The target is an MmcB family DNA repair protein from Sphingosinicellaceae. The site considered here combines two strands and their connecting loop with a neighboring helical stretch rich in acidic side chains.

Target sequence: MQGPQPLPAAPSRPDPQGLTAGITRGVCRLFWLSGFAPVREVTLANGRRADVLGVNPKGTLWIAEVKTSRADLLGDCKWPAYRDFCDAFLWAVPEDLAPLLDAPAFLPEEAGLVVADAHGAALVRPPVARPLAAARRRAVTLALARTAAERAHRLADPGFEGFAAR

Starting minibinder, 85 residues: MEEILKELDELLDGFKEALEKGDKAKADEYSAKILKILKAVEGASKEEKKIIKRPLYRALIYSQHPDGKYKELDEAAMKLLNSIN

The two are predicted to dock like this:
């Protein structure tokens, strides 16, 4: 017999880091089911880090930005820059924030909307594509590929002391 | 519609839990109950449907399945959501 079950904690608000991780996992799963290979936290040429960047077999690039609270969403004035690094931009939010993304400031006629929780995600509004110029597509694809390749190499050889040299 | 909101939230909590535990029989049971309610409210007004917008989002999230097992629930939830917008 297992030891005594711990008493459930009083209901508390979701841990913001746990909620972010769950939503991000759901976005990655949604990207995959939509034909995109997702990579998290890719640094772009402007120095910003995309939460999830995905590429499909045709070279189409999607960026999803994860927002987990009203303050996080309303305080972000930098997100428009991501539109220059993807063919389509999507918001990813918990269901209680989704109505806020209908406001014109968040470009609901262009930006897609993903609602997600710790379990998974659903695409509730598809994005409208704005194709990237060829040079920008090549650069973003290279950033994605290098980021993914480095992470795969680190996972395959975690004890390699040479990682500290770069 | 408030009574429907409470019932949907409870059923969606059960659906989520069953999916997380891999309890297929319970998940199918909850999905069917949720679907029945969503079908019953298709004729409701736009304002009444707005009350259940959050449950609609949850139904969309939990009905995602690679094999399309809960496709009818997904379609019903999306139909209601689109009728609000």
């Amino acid at each position: 017999m297992q030891g005594p079950q711990p008493l459930p904690a009083a209901p508390s608000r979701p841990d913001p880091q746990g909620l972010t991780a769950g939503i991000t996992r759901g976005v990655c799963r949604l990207f995959w089911l939509s034909g995109f290979a997702p990579v998290r936290e890719v640094t772009l040429a402007n120095g910003r880090r995309a939460d999830v960047l995905g590429v499909n077999p045709k070279g189409t690039l999607w960026i999803a930005e994860v927002k987990t609270s009203r303050a996080d969403l309303l305080g972000d004035c930098k997100w428009p820059a991501y539109r220059d690094f993807c063919d389509a931009f999507l918001w990813a939010v918990p269901e209680d924030l989704a109505p806020l993304l209908d406001a014109p400031a968040f470009l609901p006629e262009e930006a897609g909307l993903v609602v997600a929780d710790a379990h998974g995600a659903a695409l509730v509004r598809p994005p409208v594509a704005r194709p990237l110029a060829a040079a920008r597509r090549r650069a973003v694809t290279l950033a994605l590929a290098r980021t993914a390749a480095e992470r795969a190499h680190r996972l395959a050889d975690p004890g390699f002391e040479g990682f500290a040299a770069r | 519609m408030e009574e429907i909101l409470k019932e949907l939230d409870e059923l969606l909590d059960g659906f989520k839990e069953a999916l997380e535990k891999g309890d297929k029989a319970k998940a199918d049971e909850y999905s069917a109950k949720i679907l029945k309610i969503l079908k019953a409210v298709e004729g409701a007004s736009k304002e009444e449907k707005k009350i259940i917008k959050r449950p609609l989002y949850r139904a969309l999230i939990y009905s995602q399945h690679p094999d399309g097992k809960y496709k009818e629930l997904d379609e019903a939830a999306m139909k209601l959501l689109n009728s609000i917008n």

The binder initially works mostly through helix 3. Its Tyr57, Leu60 and Ile61 cover a hydrophobic patch around target Val115 and Val124, while its Lys53 and Arg54 form salt bridges with target Asp102 and Glu95, respectively.

All structures, and the effect of every change, are inferred from computer predictions rather than measured. Each variant alters the binder and is compared with the template, the best design up to that point.

What does P55A do in helix 3? The ranking is essentially unchanged, so the template stays. Neither proline nor alanine keeps a steady contact with the target. Alanine usually suits a helix better, but no benefit shows here, and binder Arg54 and Arg58 stop resting against target Asp96 and Glu95, respectively.

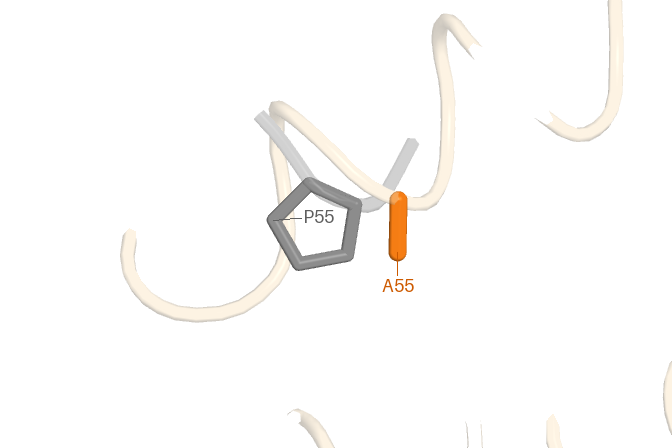
P55A, with the old side chain gray and the new one orange; target residues, blue in close-ups, are too distant to appear here. Dashes in these pictures mark polar contacts in a single prediction; the text counts only contacts that most of the models share.

How does the pair P55A/Q64P fare? It ranks lower, with no reliably predicted binding arrangement. Binder Gln64 had touched target Ala122 from the end of helix 3. Since P55A alone is neutral, suspicion falls on the new proline, which lacks a backbone hydrogen bond donor and may distort that last turn.

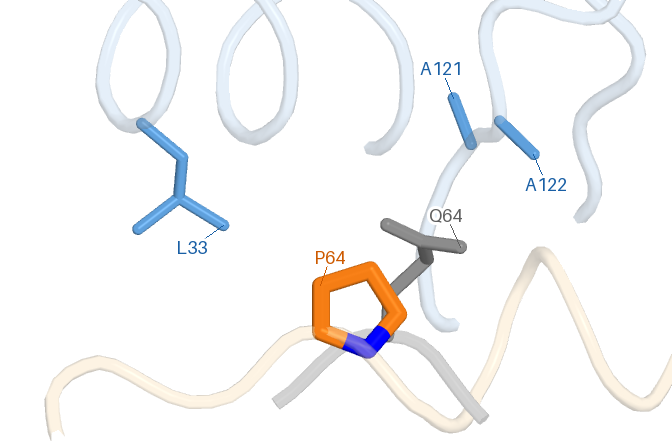
Q64P with target Leu33, Ala121 and Ala122.

What follows when I61F puts an aromatic ring on helix 3? Predicted affinity falls. Binder Ile61 lies against target Val115, Ala116 and Gly120; phenylalanine keeps the first two and reaches Asp117, Ala121 and Ala122. Nearby, binder Tyr57 trades target Glu95 and Val115 for Leu113 and a hydrogen bond to Asp102. The rigid ring may be too bulky to fit without disturbing its neighbor.

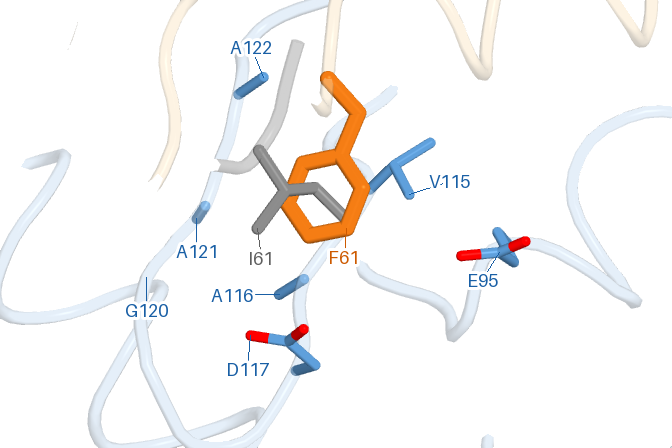
I61F among target Val115, Ala116, Asp117, Ala121 and Ala122.

And I61M, a flexible side chain at the same position? It is predicted to be harmless but brings no gain, and is not kept. Methionine holds target Val115 and Ala116 and exchanges Gly120 for Ala121. Binder Lys16 gains a salt bridge to target Asp117, while binder Tyr57 and Gln64 lose some packing, so the effects may cancel.

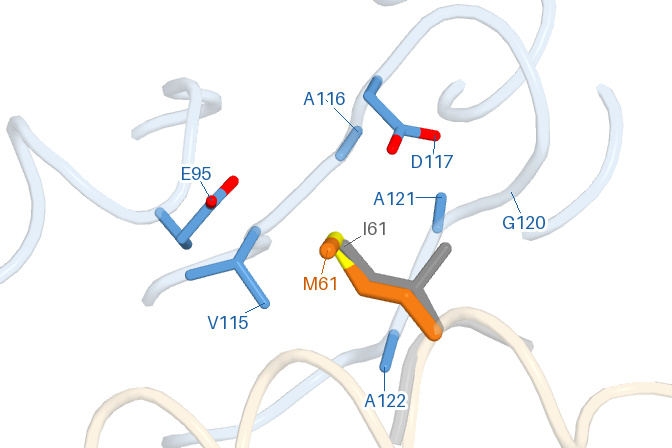
I61M with target Val115, Ala116, Gly120 and Ala121.

Where does the smaller side chain of I61V leave the design? It ranks about level with the template, which is retained. Valine still meets target Val115 and Gly120 but misses Ala116, and binder Tyr62 loses its hydrogen bond to target Asp117. The patch seems to tolerate some variation in nonpolar side chains.

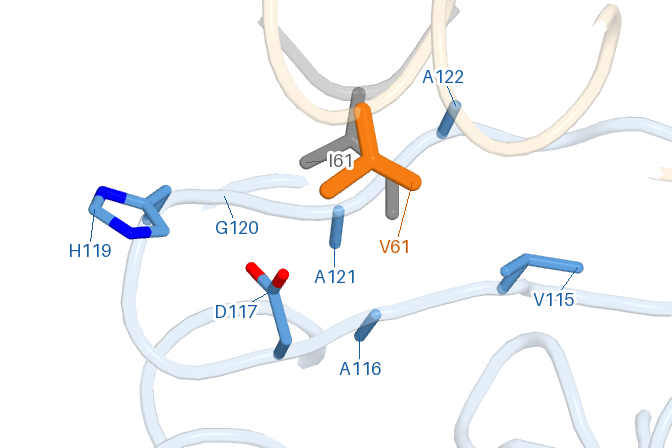
I61V near target Val115, Ala116 and Gly120.

What is the effect of R58M/Q64D, both in helix 3? The pair is computed to be unfavorable, and the binder cannot be placed with confidence. Methionine removes the positive charge that binder Arg58 held against target Glu95, while aspartate puts a negative charge where binder Gln64 met target Ala122. Either could be responsible.

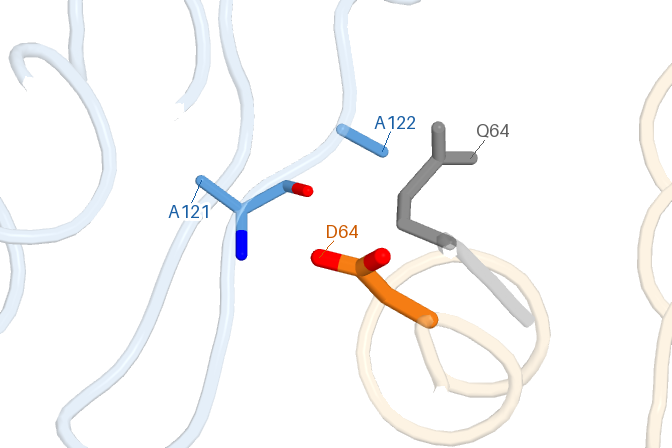
Q64D beside target Ala121 and Ala122.

How does I61L, a swap between isomers, compare? It ranks higher and becomes the template. Leucine keeps target Val115, Ala116 and Gly120 and adds Asp117 and Ala121. The binder shifts, bringing its Tyr57 off target Glu95 and onto Leu113, although its Tyr62 loses the hydrogen bond to target Asp117. Branching farther from the backbone probably lets leucine fit the strands more closely without the bulk of phenylalanine.

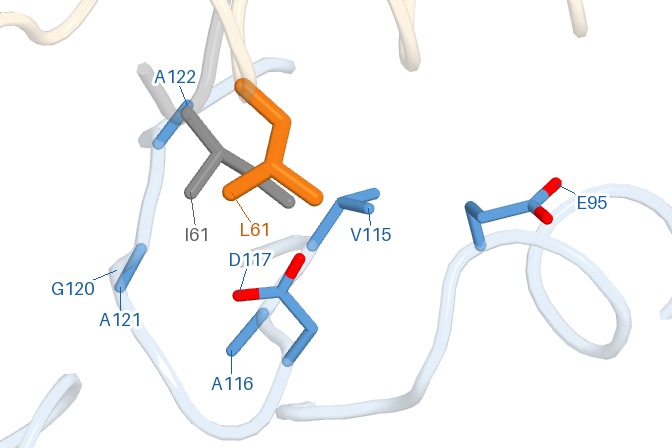
I61L with target Val115, Ala116, Asp117, Gly120 and Ala121.

What happens with R58F in helix 3? Predicted affinity falls sharply, and no dependable complex emerges. Binder Arg58 had rested against target Glu95. Phenylalanine offers that carboxylate neither a positive charge nor a hydrogen bond donor, a likely reason for the loss.

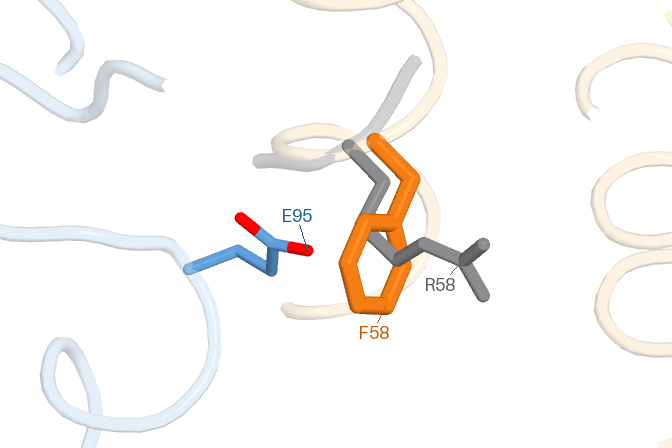
R58F beside target Glu95.

What comes of reversing two charges with E20K/R58E? The variant ranks far lower, and its placement is uncertain. Binder Glu20, in helix 1, had only grazed target His119, whereas position 58 now brings an acid toward target Glu95. Repulsion there is plausible, though the two changes are not separated.

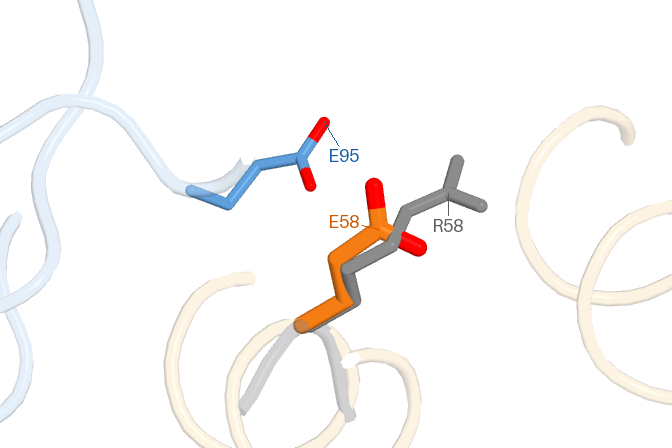
R58E near target Glu95, with the variant laid onto the template's pose.

How does E20Y/L61D perform? It is predicted to be very harmful, leaving no trustworthy binding geometry. Aspartate replaces the binder leucine that covered target Val115 and Ala116 and touched Asp117. Burying a negative charge there, next to another acid, is probably costly. What the tyrosine contributes near target His119 is unknown.

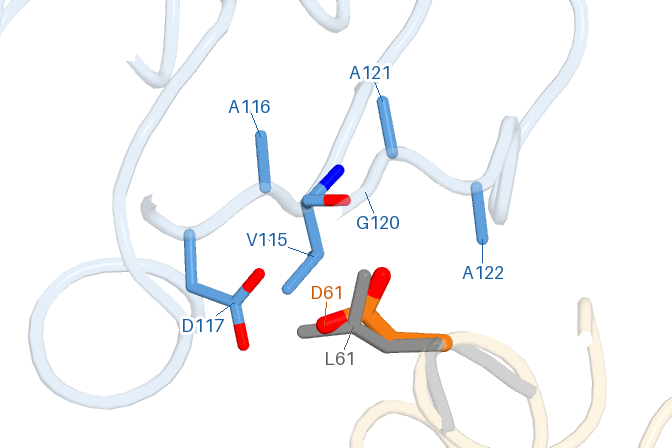
L61D laid onto the template's pose, with target Val115, Ala116 and Asp117.

What about R58I, with its branched aliphatic side chain? This variant ranks lower. Isoleucine touches target Glu95 just as arginine did, which suggests that contact alone is insufficient and that arginine's charge or reach matters.

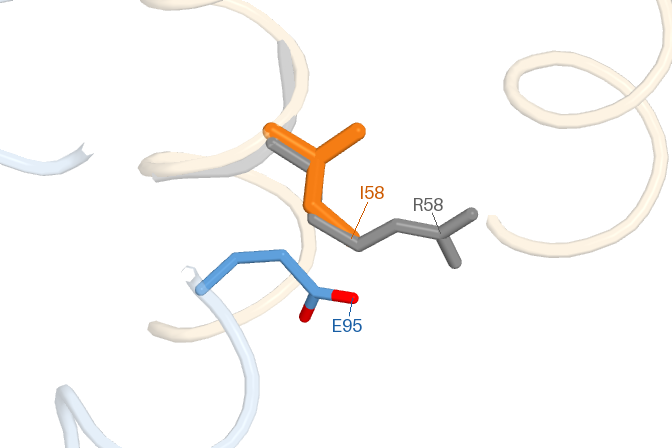
R58I next to target Glu95.

What does R54Q do by removing a different charge from helix 3? Predicted affinity rises, and the change is carried forward. Binder Arg54 had a salt bridge to target Glu95 and touched Asp96 and Pro99; glutamine keeps Pro99 and hydrogen bonds to the Glu95 backbone. The binder repositions, its Lys16 and Arg58 both form salt bridges with target Glu95, and its Leu60 reaches target Ala122. Glutamine appears to free the carboxylate for other partners while adding a hold of its own.

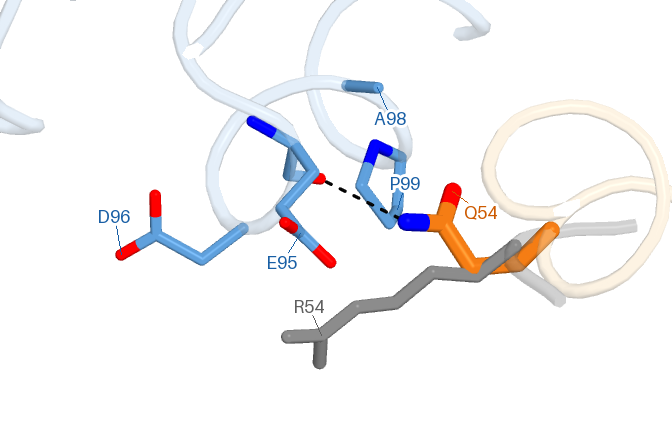
R54Q with target Glu95, Asp96, Ala98 and Pro99.

Where does L60W/H65N land? It ranks far below the template, without a convincing docked structure. Binder Leu60, in helix 3, had covered target Ala122 and Val124, and binder His65, in the following loop, had leaned on target His119. Tryptophan may crowd the strand, asparagine may weaken the loop contact, or both.

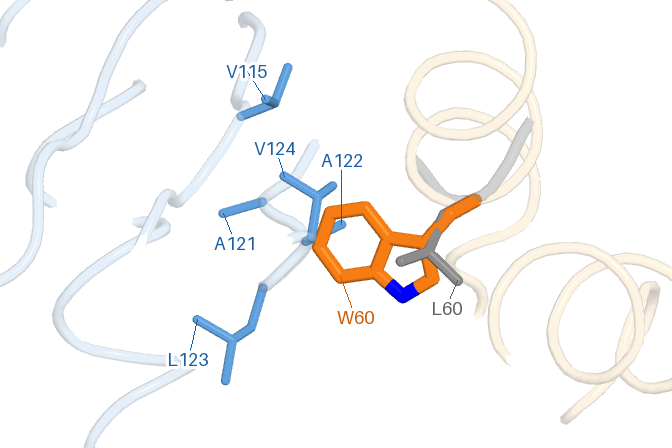
L60W laid onto the template's pose, near target Ala122, Leu123 and Val124.

What results from Y57W/M78W, in helices 3 and 4? The pair is computed to be strongly unfavorable. Binder Trp57 keeps target Ala98 and Val124 but loses tyrosine's contacts with Leu113 and Val115, and binder Gln54 leaves target Pro99. Binder Met78 had only brushed target Leu123, and its replacement finds no steady partner. Poorer coverage of the hydrophobic patch may explain the result, but neither change is tested alone.

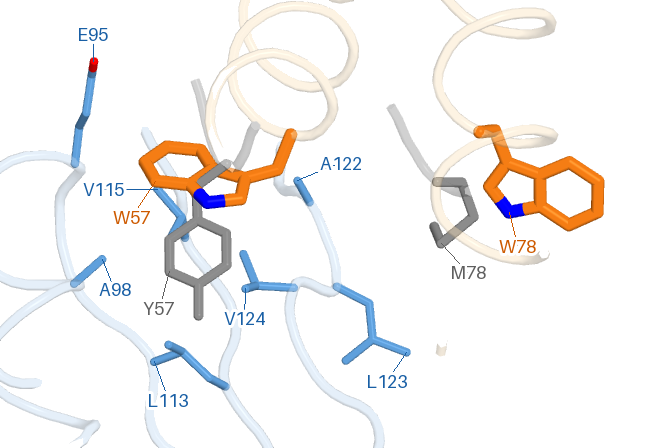
Y57W/M78W with target Ala98, Leu113, Val115, Leu123 and Val124.

How does R58F behave now that the template carries Gln54? Once again, predicted affinity falls steeply, and the binder's position is unresolved. This time the change removes a salt bridge to target Glu95, reinforcing the inference that binder position 58 needs a positive charge.

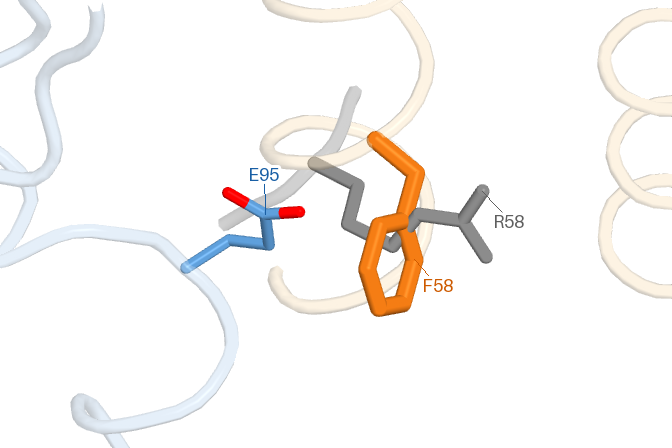
R58F in the Gln54 template, beside target Glu95.

What does S63A/H65Y do where helix 3 runs into the loop? It is predicted to be helpful, and both changes enter the template. Binder Tyr65 keeps histidine's contact with target His119, extends to Gly120 and hydrogen bonds to Asp117. Neighboring contacts rearrange, with binder Gln64 gaining target Ala121 and binder Leu60 and Leu61 leaving target Ala122. The tyrosine offers the visible explanation, but binder Ala63, which like serine has no steady target contact, could help by stabilizing the helix.

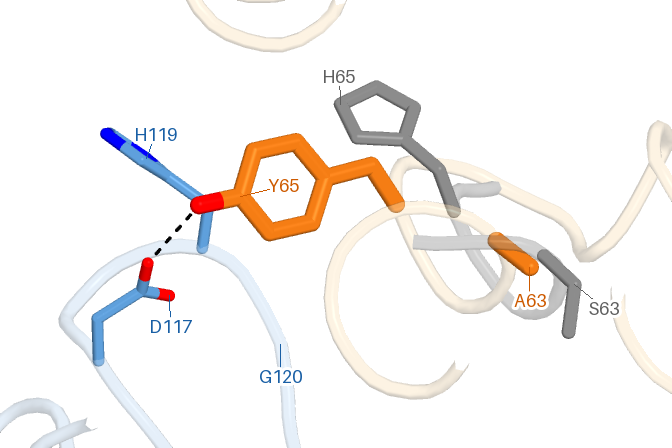
S63A/H65Y with target Asp117, His119 and Gly120.

How does the design respond to Y62A in helix 3? It ranks much lower. In the template, binder Tyr62 lies against target Glu95 and hydrogen bonds to it; alanine does neither. Binder Arg58 picks up packing against that glutamate, apparently too little to replace the ring and its hydroxyl.

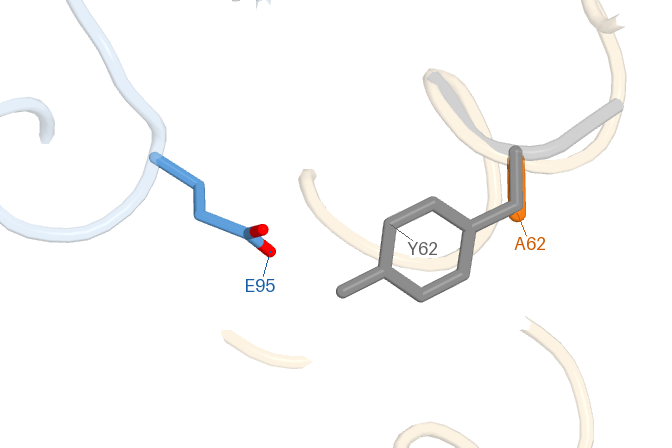
Y62A near target Glu95.

What is the outcome of E20L/M78R, in helices 1 and 4? The pair is computed to be favorable and is kept. Binder Leu20 settles against target His119, which glutamate scarcely reached. Binder Arg78 turns a glancing contact with target Leu123 into a hydrogen bond to its backbone. Both plausibly secure the edges of the interface, and their shares cannot be told apart.

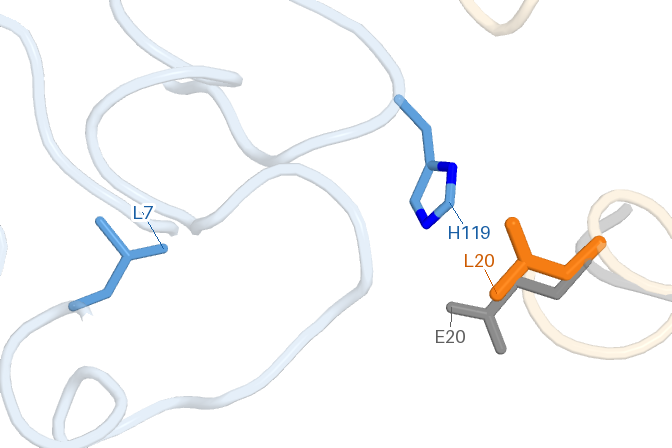
E20L with target Leu7 and His119.

The best design overall carries E20L/R54Q/I61L/S63A/H65Y/M78R. It ranks far higher than the start, and its interface is confidently predicted.

Final sequence: MEEILKELDELLDGFKEALLKGDKAKADEYSAKILKILKAVEGASKEEKKIIKQPLYRALLYAQYPDGKYKELDEAARKLLNSIN

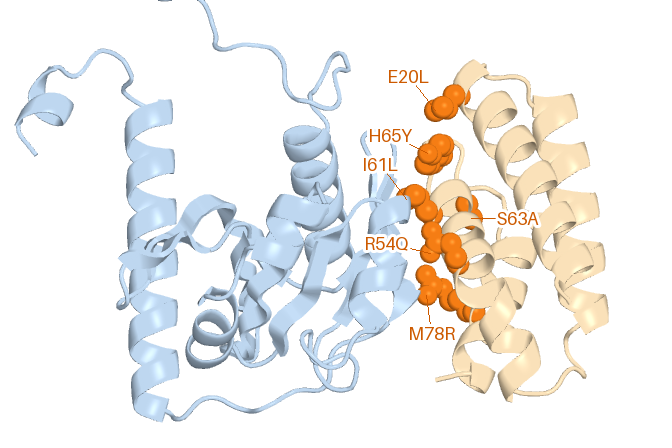
The final complex, with the target pale blue, the binder pale orange and side chains that differ from the start as orange spheres.

The predictions favor a hydrophobic center on helix 3, with binder Tyr57, Leu60 and Leu61 covering the target strands around Val115 and Val124. Position 61 does best with leucine and tolerates isoleucine, methionine or valine. Beside this center, they favor surrounding target Glu95 with polar partners from the binder: positive Lys16 and Arg58, hydrogen bonding Tyr62, and neutral Gln54 reaching the backbone. Binder Lys53 pairs with target Asp102.

At the edges, the favored binder has Tyr65 against target Asp117 and His119, Leu20 against target His119, and Arg78 at the backbone of target Leu123, although each arrives as part of a pair. The predictions argue against replacing binder Arg58 with a nonpolar residue, trimming Tyr62 to alanine, or placing phenylalanine at 61. On the less direct evidence of paired changes, they also discourage acids at binder positions 58, 61 and 64, tryptophan at 57 or 60, and proline at 64.